# Interface changes in an antibody Fv designed against NapD

The target is the chaperone NapD from Azospirillum agricola, or possibly one domain of it. Its binding site consists mainly of β-strands bearing nonpolar, aromatic and charged side chains, together with part of a helix.

Target sequence: MTATPETHISSLVIQHSPDRTEAVRAAASSIAGLDWCASENGKAVVTLVTASAGAVIDHIATLNAVPGVHTTTMVFHHYEPAD

Starting Fv: VH: QVQLVQSGAEVKKPGASVKVSCKASGYTSLFYIDSWVRQAPGQGLEWMGVIDSFGYTAYAQKLQGRVTMTTDTSTSTAYMELRSLRSDDTAVYYCARIDFDIRLVWGQGTTVTVSS VL: DIQMTQSPSSLSASVGDRVTITCRASEDIFNQLSWYQQKPGKAPKLLIYAADKLQTGVPSRFSGSGSGTDFTLTISSLQPEDFATYYCQQDFDGATFGQGTKLEIK

The two are predicted to dock like this:
Amino acid sequence: MTATPETHISSLVIQHSPDRTEAVRAAASSIAGLDWCASENGKAVVTLVTASAGAVIDHIATLNAVPGVHTTTMVFHHYEPAD
Amino acid sequence: QVQLVQSGAEVKKPGASVKVSCKASGYTSLFYIDSWVRQAPGQGLEWMGVIDSFGYTAYAQKLQGRVTMTTDTSTSTAYMELRSLRSDDTAVYYCARIDFDIRLVWGQGTTVTVSS
Amino acid sequence: DIQMTQSPSSLSASVGDRVTITCRASEDIFNQLSWYQQKPGKAPKLLIYAADKLQTGVPSRFSGSGSGTDFTLTISSLQPEDFATYYCQQDFDGATFGQGTKLEIK
């Protein structure tokens, strides 16, 4: 593990069945580095801090597999060297 | 219908600052992301930075230290301030917003002219 | 920083033609690429996001493809109102626009 340390910051919009909000939130909150920022009528915004771009992509796949989730869209992403 | 309305044109001297406003109407979303983009005469689009409705910001590296983006949720208005203006900051400045519906809306643009 | 290179810088085409515009990223941006249309004196209009997803209200003659570093915008049957400059934008690290492609109808 010799890669240069990085911090990746992403914003994701999760569209899901409105009656699945609590289950989706619980599943999302179990992801390390994820903060549940806002939720409204089957739409949720999360921020995600990860050590790599691949981790962001993997977490999107995890969220898409949660029952009741229709889409997960990355609407912002930035990375910088870790301090 | 959702609209973003920007403040009027500005003429500034080198070394001054400019603050452009972007007021949203028809929005009720809890979360949105505002981007600021500029376009110099005859040139392409240049991303300046972003601010979300919770106050998180990220700026283009070239503008770090000269730009500040803020939001006032009580008036649904975003602001972009560019300091230490130079003649190559002459451009049309746009705000753009993405919300929960993954809809992208642009303001009409604000012309900023920097000349002596 | 991630640089975006569009090709061609300009092109002329006739109504009904199939037009392709390409965009190459300097590094892997996965599917984080958008296509915009801008007409003179107007703000840009989003056409395609996430490489291949059509924005609501955009005619189906517009399509996007690609992943990784190479992306394509296609207009399947060019219409007179498609005269514009087209930009790609990555949003994987900050955001960077390509230099633009001016499409002229002839």

All structures and effects on binding are computed estimates, and none has been tested experimentally. Binder residues carry the prefix H: (heavy chain) or L: (light chain) and are numbered sequentially along each chain; target residues have no prefix. Each trial modifies the best design so far, the incumbent, and its changes are carried forward only if they improve on it.

## Trial 1: L:F30E

L:Phe30 in CDR-L1 rests against the helix residues Ala53 and Ile57. The L:F30E variant is predicted to bind less tightly than the starting design. Its placement on the target is too uncertain to assign contacts, but a carboxylate is plausibly a poor partner for this nonpolar patch.

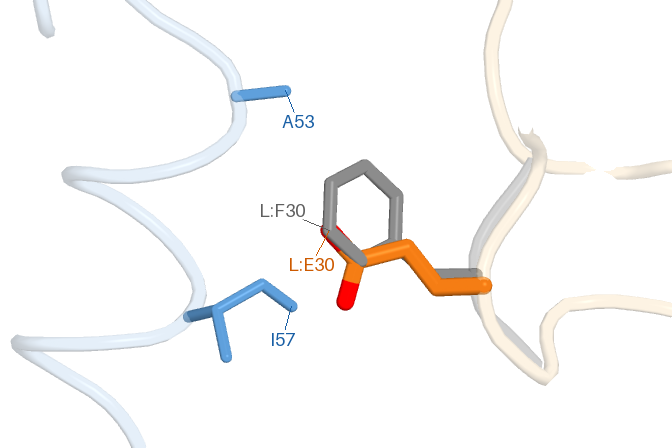
L:F30E beside Ala53 and Ile57, with the old side chain in gray, the new one in orange and target residues in blue. These views use one predicted model apiece and draw its polar contacts as dashes; the description keeps to bonds found in a majority of the models.

## Trial 2: H:F31W

H:Phe31 in CDR-H1 touches Val45. The likely effect of H:F31W is stronger predicted binding, and the variant becomes the incumbent. Tryptophan retains Val45 and also reaches Val13 and Val75, while H:Ile33 loses contact with Val75. The larger indole probably covers this cluster of strand valines more completely.

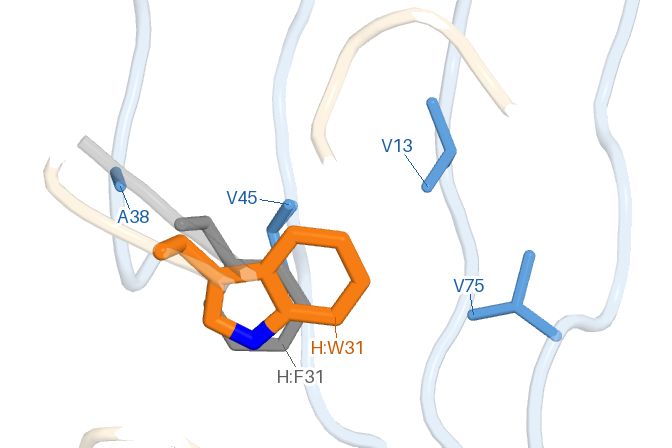
H:F31W with Val13, Ala38, Val45 and Val75.

## Trial 3: L:F92N

L:Phe92 in CDR-L3 lies against Ala53, Met74 and His77, and its backbone hydrogen-bonds to His77. Modeling L:F92N suggests essentially unchanged binding. Asparagine gives up the packing but keeps the hydrogen bond, so the main chain may matter more here than the phenyl ring.

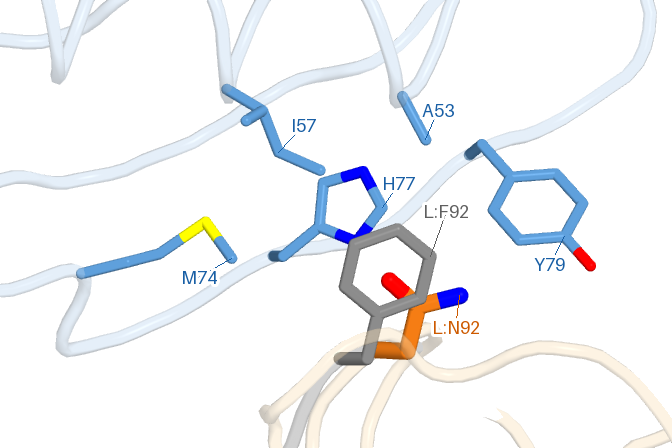
L:F92N with Ala53, Met74, His77 and nearby target residues.

## Trial 4: H:F54N and H:A58N

In CDR-H2, H:Phe54 contacts Cys37 and H:Ala58 contacts Phe76. The variant with asparagine at both positions is predicted to bind less tightly than the incumbent. H:Asn54 has no stable partner, whereas H:Asn58 keeps Phe76 and adds packing and a hydrogen bond with His78. The main-chain hydrogen bond between L:Gly94 and His77 also disappears. The losses appear to outweigh the gains, although the two changes cannot be separated.

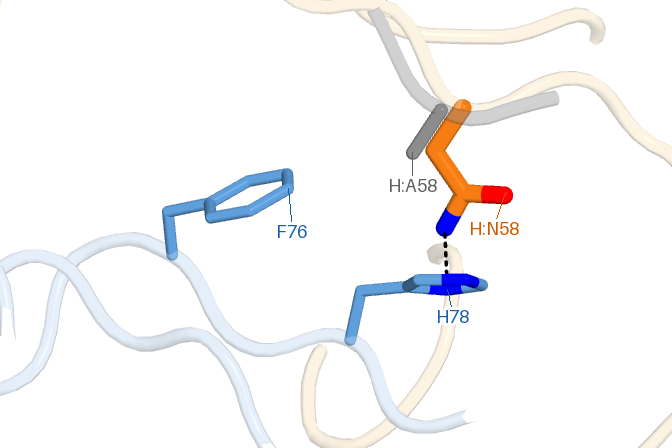
H:A58N with Phe76 and His78.

## Trial 5: H:Y56F and L:F92E

H:Tyr56 in CDR-H2 lies against Ile9 and Phe76, and L:Phe92 against Ala53, Met74 and His77. With H:Y56F and L:F92E together, binding is expected to be neither stronger nor weaker. H:Phe56 keeps both partners, suggesting that the ring supplies this packing without the hydroxyl. L:Glu92 leaves Ala53 and Met74 but keeps its His77 contacts and adds a hydrogen bond there. Elsewhere, H:Ile98 gains Val75 and H:Phe100 gains Ser39; these exchanges may roughly cancel.

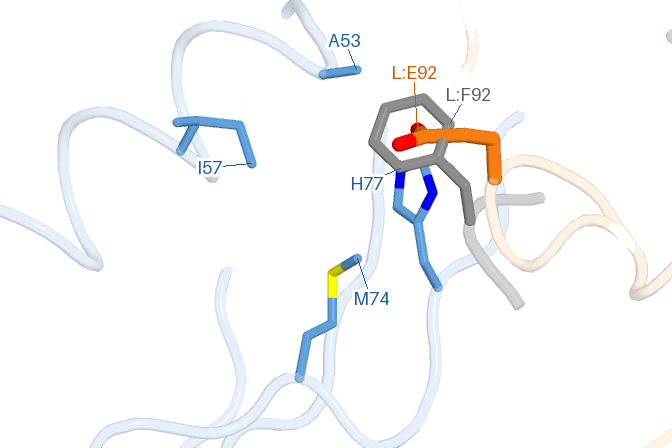
L:F92E with Ala53, Ile57, Met74 and His77.

## Trial 6: L:D91L

L:Asp91 in CDR-L3 only grazes His77. Modeling L:D91L suggests about the same binding as the incumbent. Leucine is equally peripheral, which probably explains why trading a charge for a nonpolar group matters so little.

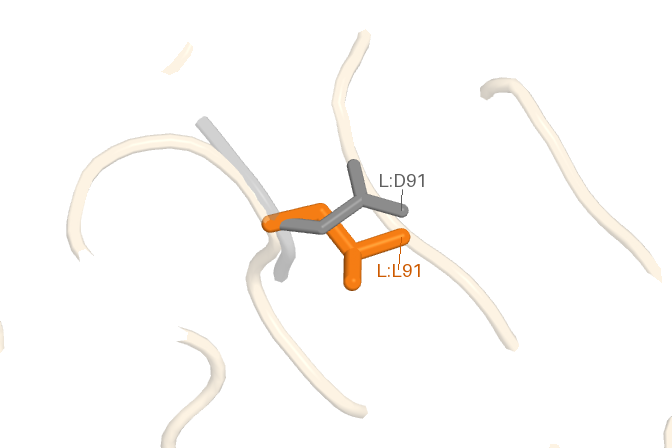
L:D91L, with no target residue near enough to be drawn.

## Trial 7: H:I98P and L:F92M

H:Ile98 in CDR-H3 makes marginal contact with Val75, while L:Phe92 meets Ala53, Met74 and His77. The variant carrying H:I98P and L:F92M is predicted to bind far less tightly than the incumbent. No reliable binding geometry emerges, so contacts cannot explain the result. Proline restricts the backbone and lacks an amide hydrogen, and could distort CDR-H3. The earlier tolerance at L:92 makes this the likelier cause, but neither change is tested alone.

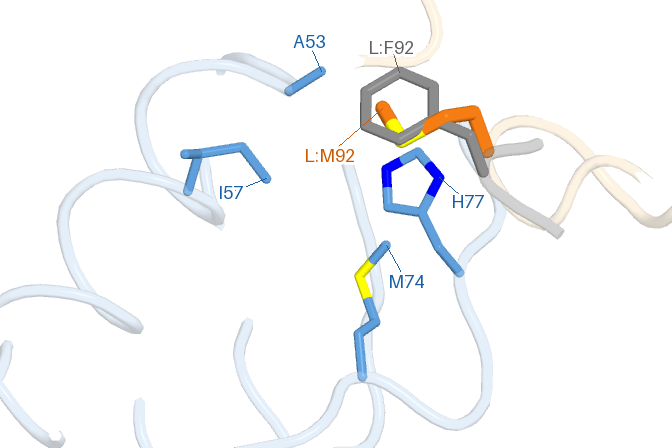
L:F92M with Ala53, Ile57, Met74 and His77.

## Trial 8: H:F100I

H:Phe100 in CDR-H3 spans Ala38, Lys43, Ala44 and Val45. H:F100I is expected to make binding neither stronger nor weaker. Isoleucine retains Lys43 and Val45, and L:Tyr49 gains contact with Thr73. A smaller hydrophobic side chain seems sufficient here.

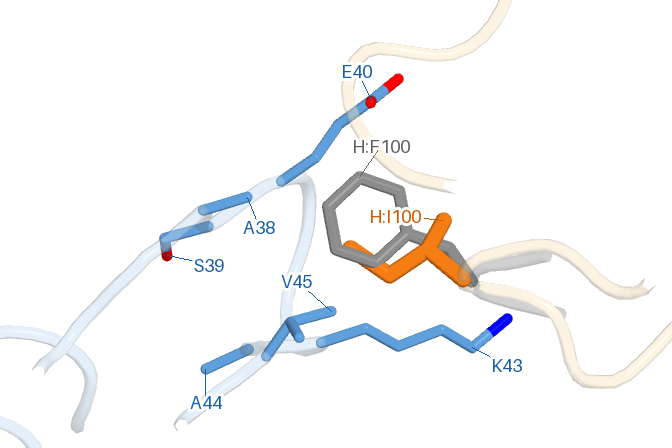
H:F100I with Ala38, Lys43, Ala44, Val45 and nearby target residues.

## Trial 9: H:W31M

H:Trp31 covers Val13, Val45 and Val75. Modeling H:W31M suggests poorer binding. Methionine reaches only Val45, which implies that nonpolar character alone is not enough: a narrow, flexible chain does not bridge the valines as the broad indole does.

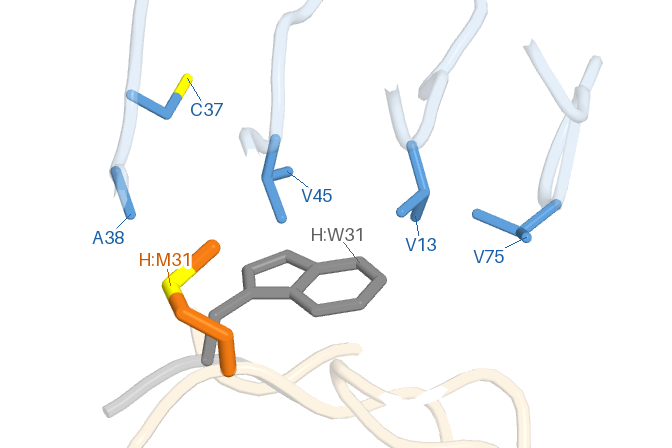
H:W31M with Val13, Cys37, Ala38, Val45 and Val75.

## Trial 10: H:W31V and H:Y56F

H:Trp31 sits on the valine cluster, and H:Tyr56 on Ile9 and Phe76. The expected effect of H:W31V with H:Y56F is weaker binding. H:Val31 touches only Val45, while H:Phe56 keeps its partners and adds His78. Elsewhere, H:Ile33 regains Val75, L:Tyr49 gains Thr73 and H:Phe100 loses Ala44. Removal of the indole is the probable cause, given trials 2 and 9, although this pair does not isolate it.

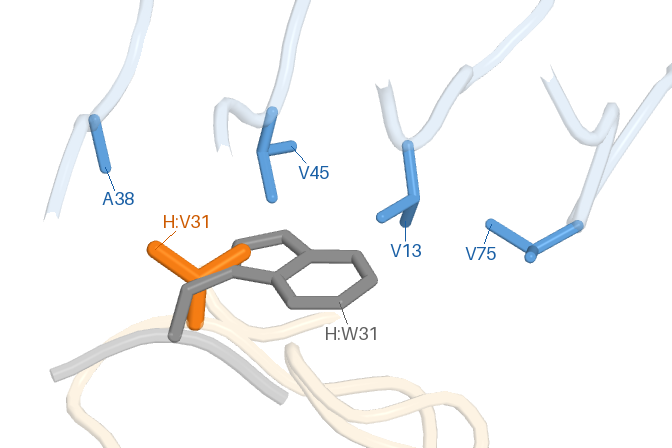
H:W31V with Val13, Ala38, Val45 and Val75.

## Trial 11: H:F100H and L:D91E

H:Phe100 contacts Ala38, Lys43, Ala44 and Val45, whereas L:Asp91 scarcely reaches His77. The variant carrying H:F100H and L:D91E is predicted to bind much less tightly than the incumbent. The modeled complex is too uncertain to interpret. A polar imidazole may suit the largely nonpolar patch poorly, the longer carboxylate may be hard to accommodate, or both may contribute.

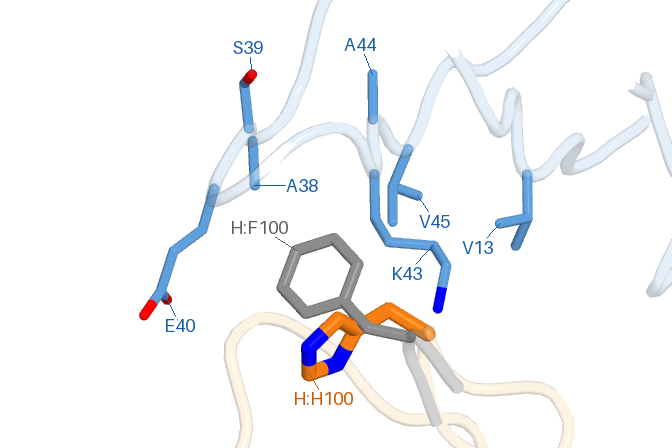
H:F100H with Ala38, Lys43, Ala44, Val45 and nearby target residues.

## Trial 12: L:F92S

L:F92S puts a small polar group in place of the ring that meets Ala53, Met74 and His77. Binding is expected to become neither stronger nor weaker. Like asparagine, serine preserves only the backbone hydrogen bond to His77, again suggesting that the phenyl ring is dispensable.

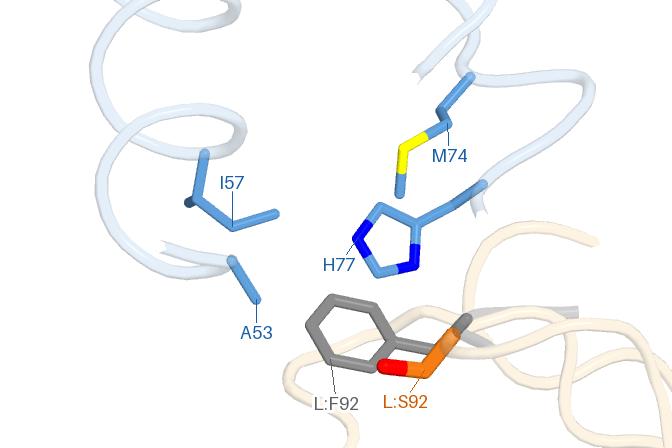
L:F92S with Ala53, Ile57, Met74 and His77.

## Trial 13: L:Q32I

L:Gln32 in CDR-L1 lies against Met74 and hydrogen-bonds to its backbone. Modeling L:Q32I suggests poorer binding. Isoleucine maintains the packing but cannot form the bond. It may leave a target backbone group without a polar partner, or its branched shape may fit less well.

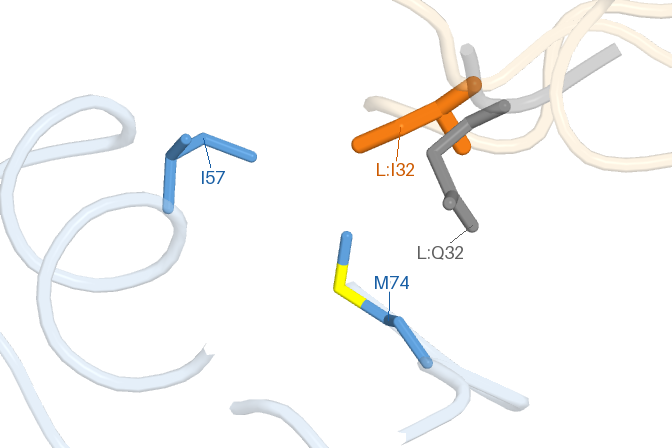
L:Q32I with Ile57 and Met74.

## Trial 14: L:D93N

L:Asp93 in CDR-L3 rests on Tyr79. The L:D93N variant is predicted to bind more tightly than the incumbent and replaces it, retaining H:F31W. Asparagine keeps the packing and adds hydrogen bonds to His78 and the backbone of Tyr79. The amide is similar in size to the carboxylate but can donate hydrogen bonds, which probably accounts for the gain.

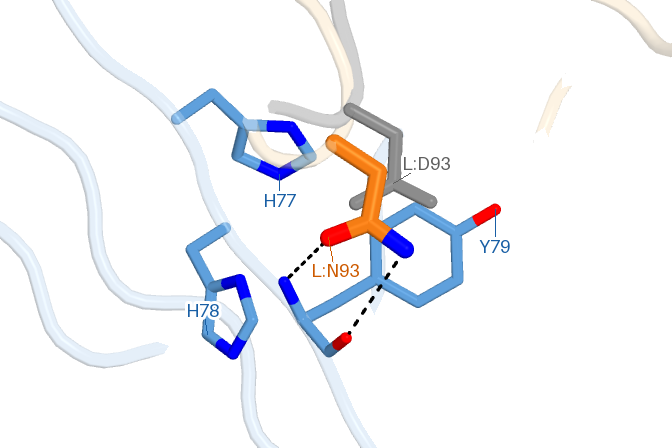
L:D93N with His77, His78 and Tyr79.

## Trial 15: H:F100L and L:E27S

In the new incumbent, H:Phe100 touches Ala38, Glu40, Lys43 and Val45, and L:Glu27 in CDR-L1 hydrogen-bonds to Tyr79. H:F100L with L:E27S is expected to leave binding about the same. H:Leu100 contacts Val13, Lys43, Ala44 and Val45, while H:Trp31 loses Val13 and L:Ser27 has no lasting contact. Unless opposing effects cancel, leucine is an adequate substitute and the L:Glu27 bond contributes little.

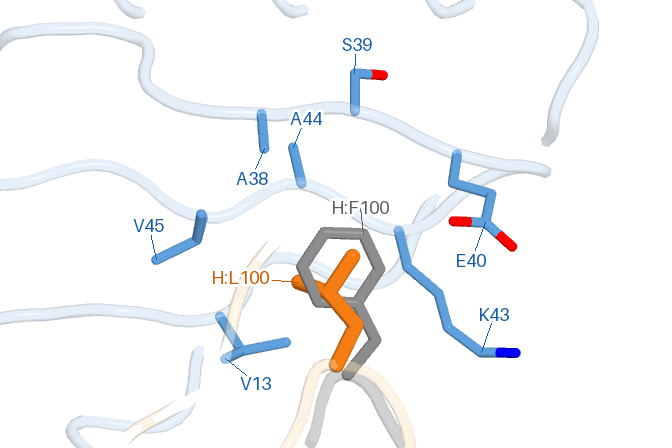
H:F100L with Val13, Lys43, Ala44, Val45 and nearby target residues.

## Trial 16: H:L30I

H:Leu30 in CDR-H1 touches Glu40 and hydrogen-bonds to it through its own backbone. Modeling H:L30I suggests largely unchanged binding. Isoleucine loses that bond but contacts both Ala38 and Glu40, apparently an even exchange.

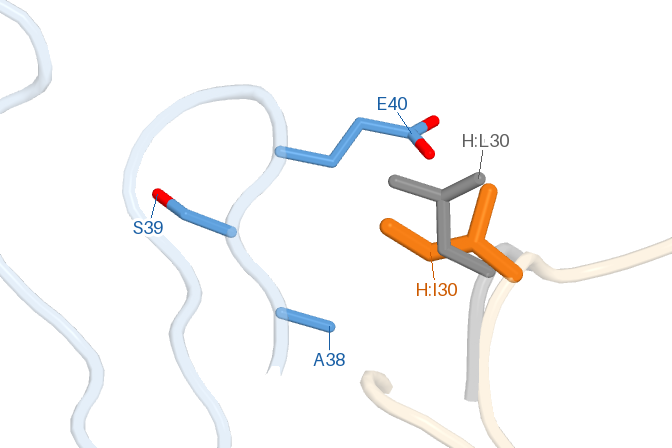
H:L30I with Ala38, Ser39 and Glu40.

## Trial 17: H:A58H and L:F92W

H:Ala58 touches Phe76, while L:Phe92 now contacts Ala53, Met74, His77 and Tyr79. The variant carrying H:A58H and L:F92W is predicted to bind more tightly and becomes the incumbent. H:His58 reaches His78 as well as Phe76. L:Trp92 loses Tyr79 but keeps the other partners and its backbone bond to His77. H:Phe54 gains Val45, and L:Gln32 loses its hydrogen bond to Met74, so that bond appears not to be essential. The larger rings may fill the interface better, but neither can be credited alone.

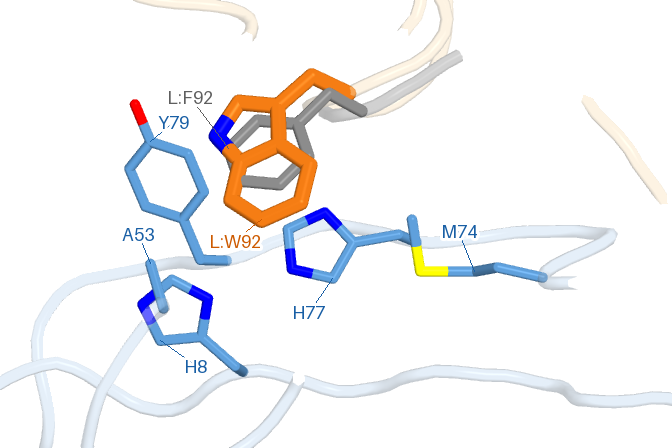
L:F92W with His8, Ala53, Met74, His77 and Tyr79.

## Trial 18: H:I33M

H:Ile33 in CDR-H1 now lies against Phe76. H:I33M is expected to make binding neither stronger nor weaker. Methionine keeps that contact, while H:Phe54 loses Val45. Either nonpolar side chain seems able to serve beside the target's ring.

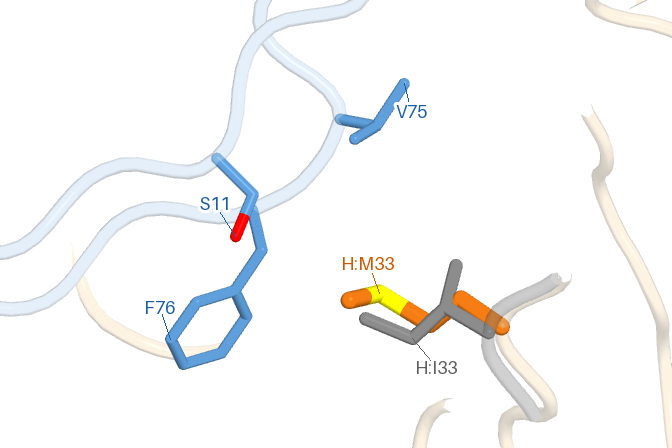
H:I33M with Ser11, Val75 and Phe76.

## Final design: H:F31W, H:A58H, L:F92W and L:D93N

The best design is the one from trial 17. It is predicted to bind far better than the starting Fv, and its interface is modeled with confidence.

Final Fv: VH: QVQLVQSGAEVKKPGASVKVSCKASGYTSLWYIDSWVRQAPGQGLEWMGVIDSFGYTHYAQKLQGRVTMTTDTSTSTAYMELRSLRSDDTAVYYCARIDFDIRLVWGQGTTVTVSS VL: DIQMTQSPSSLSASVGDRVTITCRASEDIFNQLSWYQQKPGKAPKLLIYAADKLQTGVPSRFSGSGSGTDFTLTISSLQPEDFATYYCQQDWNGATFGQGTKLEIK

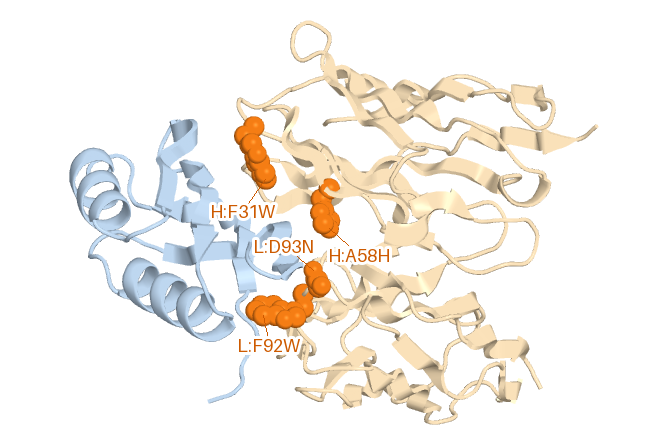
The whole final complex, with the target in pale blue, the binder in pale orange and side chains that differ from the start as orange spheres.

## What NapD wants from a binder

The predictions favor broad nonpolar coverage of the strands. Tryptophan is the best residue tried at H:31, where it bridges Val13, Val45 and Val75. H:100 suits a hydrophobic side chain, which need not be aromatic. H:Phe54 covers Cys37, Ala38 and Val45, while H:Ile33, H:Val50, H:Tyr56 and H:His58 surround Phe76. The salt bridge from H:Asp101 to Lys43 and the packing of H:Ile102 against Val13 and Thr73 appear in both starting and final models, though neither position is varied.

On the light chain, the predictions favor phenylalanine at L:30 against the helix, glutamine at L:32 beside Met74, and a neutral amide at L:93 to bond with the Tyr79 backbone. L:92 and L:Gly94 hold His77 through their main chains. L:92 accepts varied side chains, and tryptophan there is favored in combination with H:His58.

The changes to avoid, by these predictions, are a smaller side chain at H:31, an acid at L:30 and isoleucine at L:32. Paired asparagines at H:54 and H:58 are also disfavored, and the largest predicted losses come from H:I98P with L:F92M and from H:F100H with L:D91E.